Designing a minibinder against a bacterial OmpA-like domain

The chemical problem at this site was to cover greasy and charged surface at once. The target, a bacterial OmpA-like domain-containing protein, offered a helix in which leucines alternated with arginines, beside a largely hydrophobic strand. A binder had to bury the nonpolar side chains without stranding the charges.

Target sequence: MRKALFLTLSLASLAFAPGAMAAGVAGMAAVSYGEPVLTAVSVSFPDSSTTFRPDASTAELLAEAKGATIIYVSGRTSTLRPSASDEALALRRALSARQYLIARGVSPLKIMVNFASAADFVADNSTPEGRYENQRVDIEVIYVPTY

Starting binder, 94 residues: SIELNAEIVQVEQIGELEWVITVQVLIGEDLELSDDEVLEIAEKQLKEKARKLGHELEIKDLKVFDREGNDVILKFIALNSSEEFIKRFYREVN

At the start, the binder's strands lay against the target's helix and its Phe115, while the binder's second helix reached the target's Phe16 and Leu109. Every structure, and the effect of every swap, came from prediction rather than experiment. Each variant was built on the best design so far, the working design, and compared with it.

Variant 1. E83V left computed binding about level, and was not kept. In the binder's second helix, Glu83 had only grazed the target's Ala15 and Phe16, and valine grazed just Ala15. Although the binder's Tyr90 gained packing on Phe16, position 83 seemed too peripheral for its charge to matter.

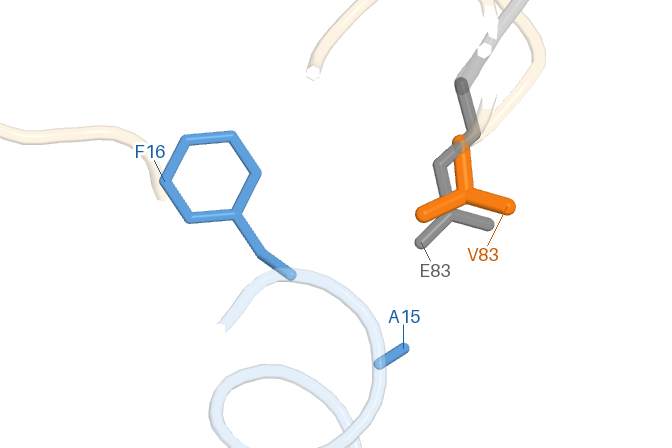
E83V beside the target's Ala15 and Phe16, with the old side chain gray, the new one orange and target residues blue. Only one of the repeated predictions is pictured each time, with dashes for its possible hydrogen bonds; a bond that most other predictions lack is treated as absent in the text.

Variant 2. With E7N, computed binding hardly moved, so the working design stood. Glu7, on the binder's first strand, had formed a salt bridge with the target's Arg98, which the neutral asparagine only brushed. That ion pair apparently contributed little as it stood.

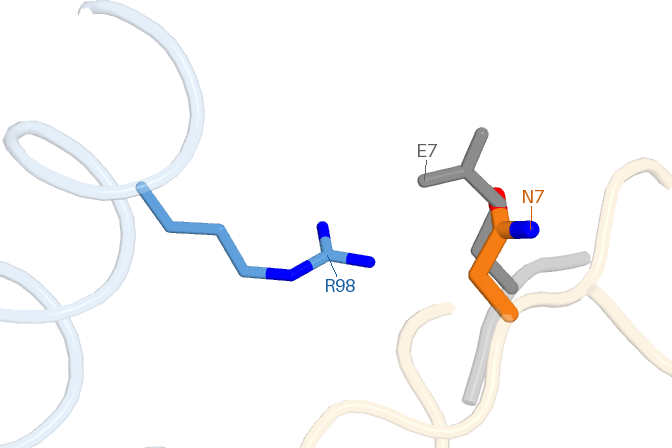
E7N beside the target's Arg98.

Variant 3. F65Q sent computed binding sharply down and was dropped. From the binder's fourth strand, Phe65 had packed against the target's Glu87, Ala88, Leu91 and Phe115. With glutamine, the complex could not be modelled reliably. A flexible polar amide was probably a poor substitute for a broad nonpolar ring.

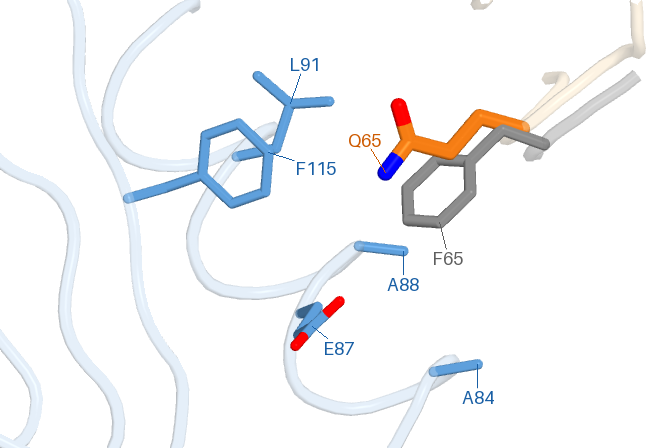
F65Q among the target's Ala84, Glu87, Ala88, Leu91 and Phe115.

Variant 4. Computed binding fell steeply with K87Y, which was discarded. Lys87, in the binder's second helix, had rested on the target's Phe16 and Met21, whereas the tyrosine variant found no convincing placement. Those neighbours might seem to invite a ring, but perhaps a rigid one did not fit where a slender chain had.

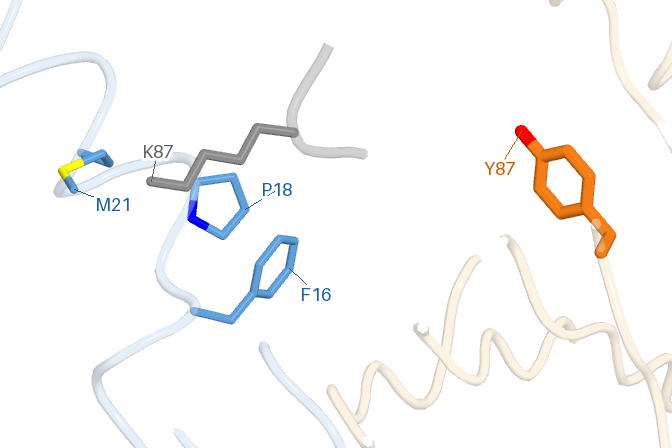
K87Y, with the variant laid onto the earlier design's pose, near the target's Phe16, Pro18 and Met21.

Variant 5. K87R made little difference to computed binding, and lysine stayed. Arginine held no consistent contact with the target, and the binder's Tyr90 lost its packing on the target's Pro18. Lysine's contacts therefore looked dispensable, suggesting that tyrosine's trouble lay in its shape or lack of charge.

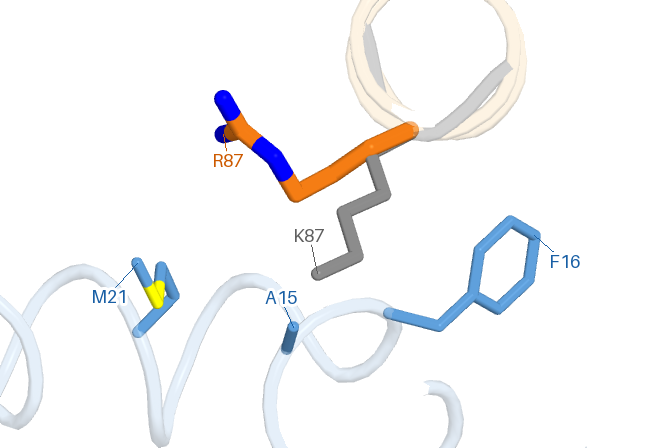
K87R, with the old binder laid onto the new pose, near the target's Ala15, Phe16 and Met21.

Variant 6. R67A lowered computed binding and was set aside. Arginine and alanine alike made only glancing contact with the target's Arg92 from the binder's fourth strand, so the contacts did not explain the loss.

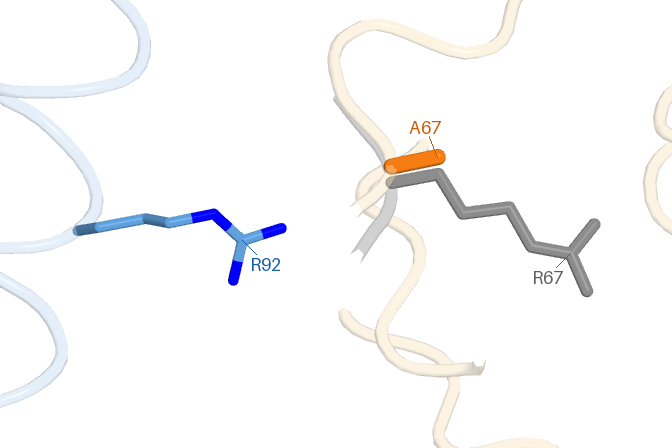
R67A beside the target's Arg92.

Variant 7. Under F65H, computed binding went far down, and phenylalanine remained. The packing on the target's Glu87, Ala88, Leu91 and Phe115 gave way to an uncertain pose. Histidine retained a ring, but a smaller, polar one. Taken with glutamine, it suggested that this spot needed hydrophobic bulk.

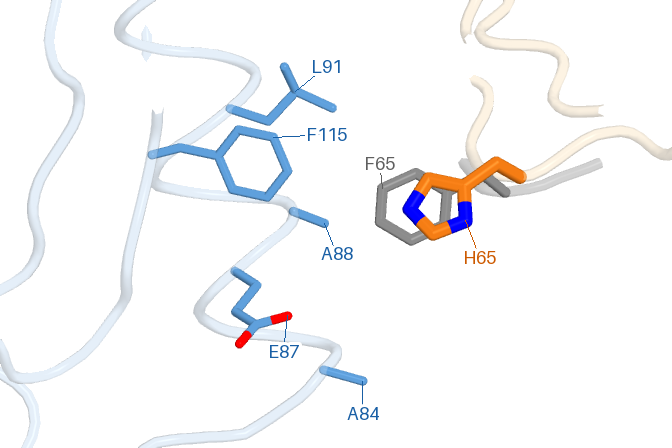
F65H among the target's Ala84, Glu87, Ala88, Leu91 and Phe115.

Variant 8. D71N brought a large drop in computed binding and was rejected. On the binder's fifth strand, Asp71 had held the target's Arg92 through both a salt bridge and a backbone hydrogen bond. The asparagine variant had no dependable pose. Since asparagine has nearly the same shape, the missing negative charge was the likely cause.

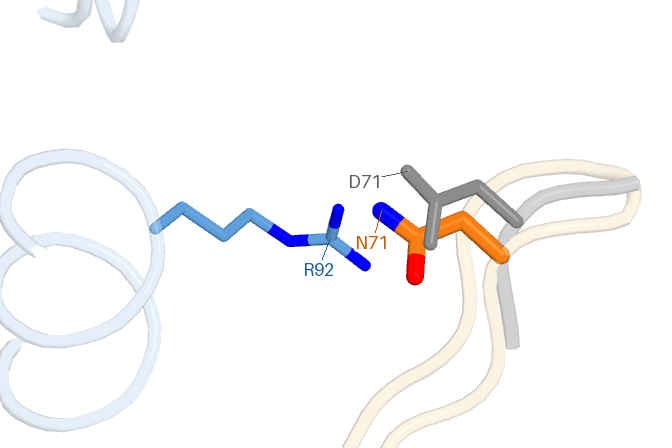
D71N beside the target's Arg92.

Variant 9. T22I raised computed binding and became the working design. Thr22, on the binder's second strand, had just reached the target's Leu91, whereas isoleucine packed on the target's Phe115. The pose shifted, costing the binder's Tyr90 its packing on Pro18 and its hydrogen bond to the Pro108 backbone. Extra nonpolar surface against Phe115 plausibly outweighed those losses.

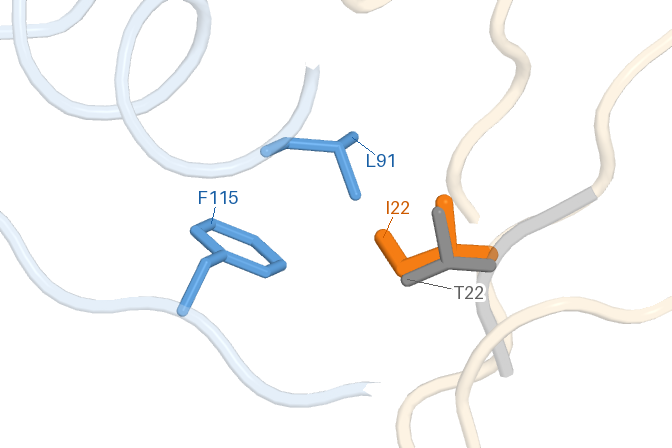
T22I near the target's Leu91 and Phe115.

Variant 10. Computed binding went up with Y90R, which was carried forward. By then Tyr90, in the binder's second helix, was packing on the target's Leu109 and Met112. Arginine kept the Leu109 contact and hydrogen-bonded to the backbone of the target's Pro108 and Ile111. Its several donors suit backbone carbonyls, which may explain the gain. However, the pose also moved again, bringing the binder's Gln10 onto the target's Val113 and the binder's Arg91 onto Leu109.

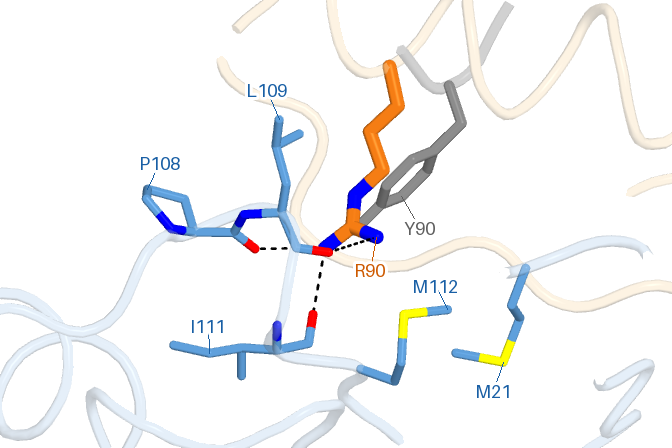
Y90R near the target's Met21, Pro108, Leu109, Ile111 and Met112.

Variant 11. D71P drove computed binding far down, so aspartate was retained. In place of the salt bridge and backbone hydrogen bond to the target's Arg92, there was no trustworthy pose. Proline removed the charge, as asparagine had, and may also have distorted the strand.

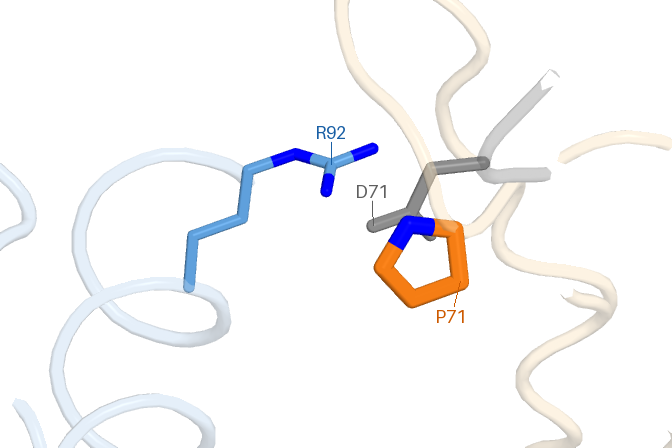
D71P beside the target's Arg92.

Variant 12. Q10I+I22Y increased computed binding, and both swaps joined the working design. On the binder's first strand, Ile10 packed on the target's Val113 and Phe115 as glutamine had, but with a wholly nonpolar side chain. The binder's Ile22 now only skimmed the target's Leu91 and Phe115, whereas tyrosine packed on Phe115. Better hydrophobic cover was a reasonable explanation, though neither swap could be credited alone.

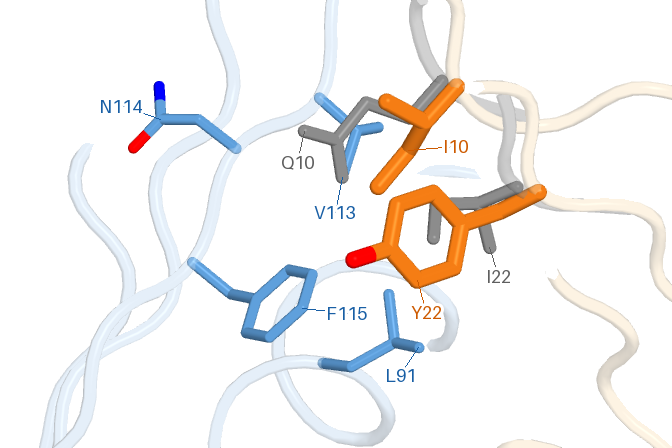
Q10I+I22Y near the target's Leu91, Val113, Asn114 and Phe115.

Variant 13. With Y22R, computed binding dropped heavily, and tyrosine stayed. Arginine still packed on the target's Phe115, so the contacts alone did not account for the fall. A positive charge may have been costly on a patch that had accepted isoleucine and tyrosine.

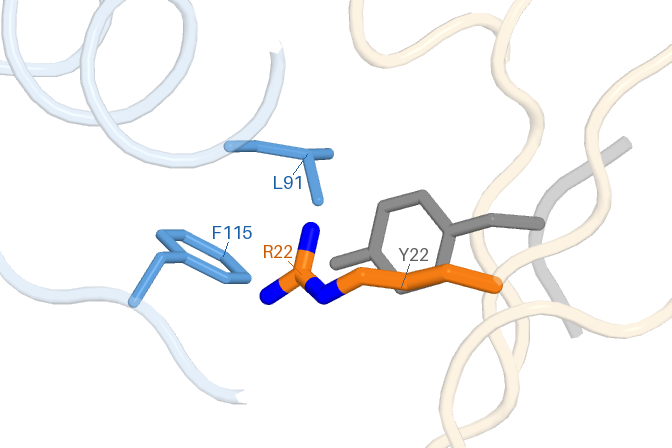
Y22R near the target's Leu91 and Phe115.

Variant 14. E68Y left computed binding essentially unchanged and was not adopted. Glu68, on the binder's fourth strand, had packed and formed a salt bridge with the target's Arg92, while tyrosine made only light contact. With the binder's Asp66 and Asp71 available to that arginine, a third acid was perhaps redundant.

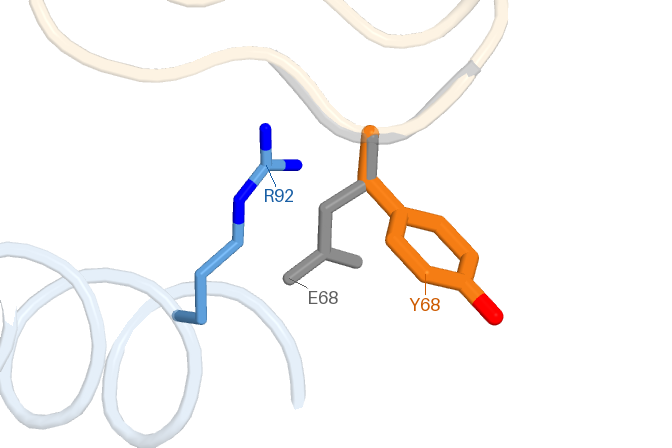
E68Y beside the target's Arg92.

Variant 15. E7D moved computed binding up and was kept. Glutamate and aspartate both formed a salt bridge from the binder's first strand to the target's Arg98, so the contacts offered no clear reason. Asparagine, of similar length, had brought no gain in an earlier background. Short reach and negative charge together may have made a better-placed ion pair.

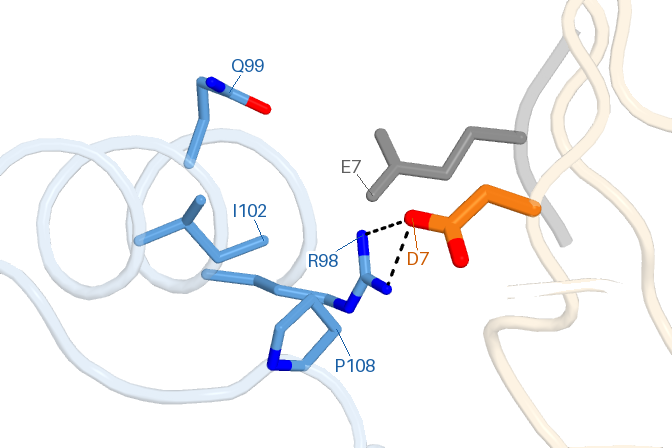
E7D near the target's Arg98, Gln99, Ile102 and Pro108.

The best design thus carried E7D+Q10I+T22Y+Y90R. Its computed binding was far above that of the start, and its interface was predicted with confidence.

Final binder: SIELNADIVIVEQIGELEWVIYVQVLIGEDLELSDDEVLEIAEKQLKEKARKLGHELEIKDLKVFDREGNDVILKFIALNSSEEFIKRFRREVN

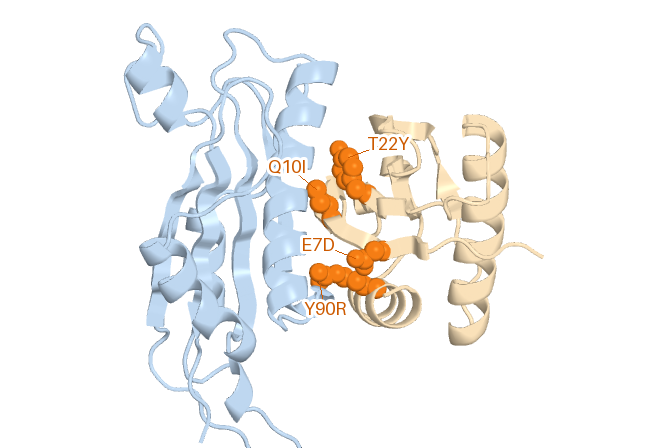
The whole final complex, with the target pale blue, the binder pale orange and the side chains that differ from the start as orange spheres.

What the predictions favored for this target was a hydrophobic centre with well-placed charges around it. The binder's Phe65 supplied a large nonpolar ring against the target's Leu91 and Phe115. The binder's Ile10 and Tyr22, tested as a pair, added cover on Phe115, and in the final model Tyr22 also hydrogen-bonded to the target's Arg2. The target's arginines were best met by aspartates, at binder position 71 for Arg92 and position 7 for Arg98. Arginine at binder position 90 suited the backbone of the target's Pro108 and Ile111.

The predictions argued against polar replacements at binder position 65, removing the charge at 71, arginine at 22, tyrosine at 87 and, for unclear reasons, alanine at 67. Positions 68 and 83 each tolerated the one swap tried.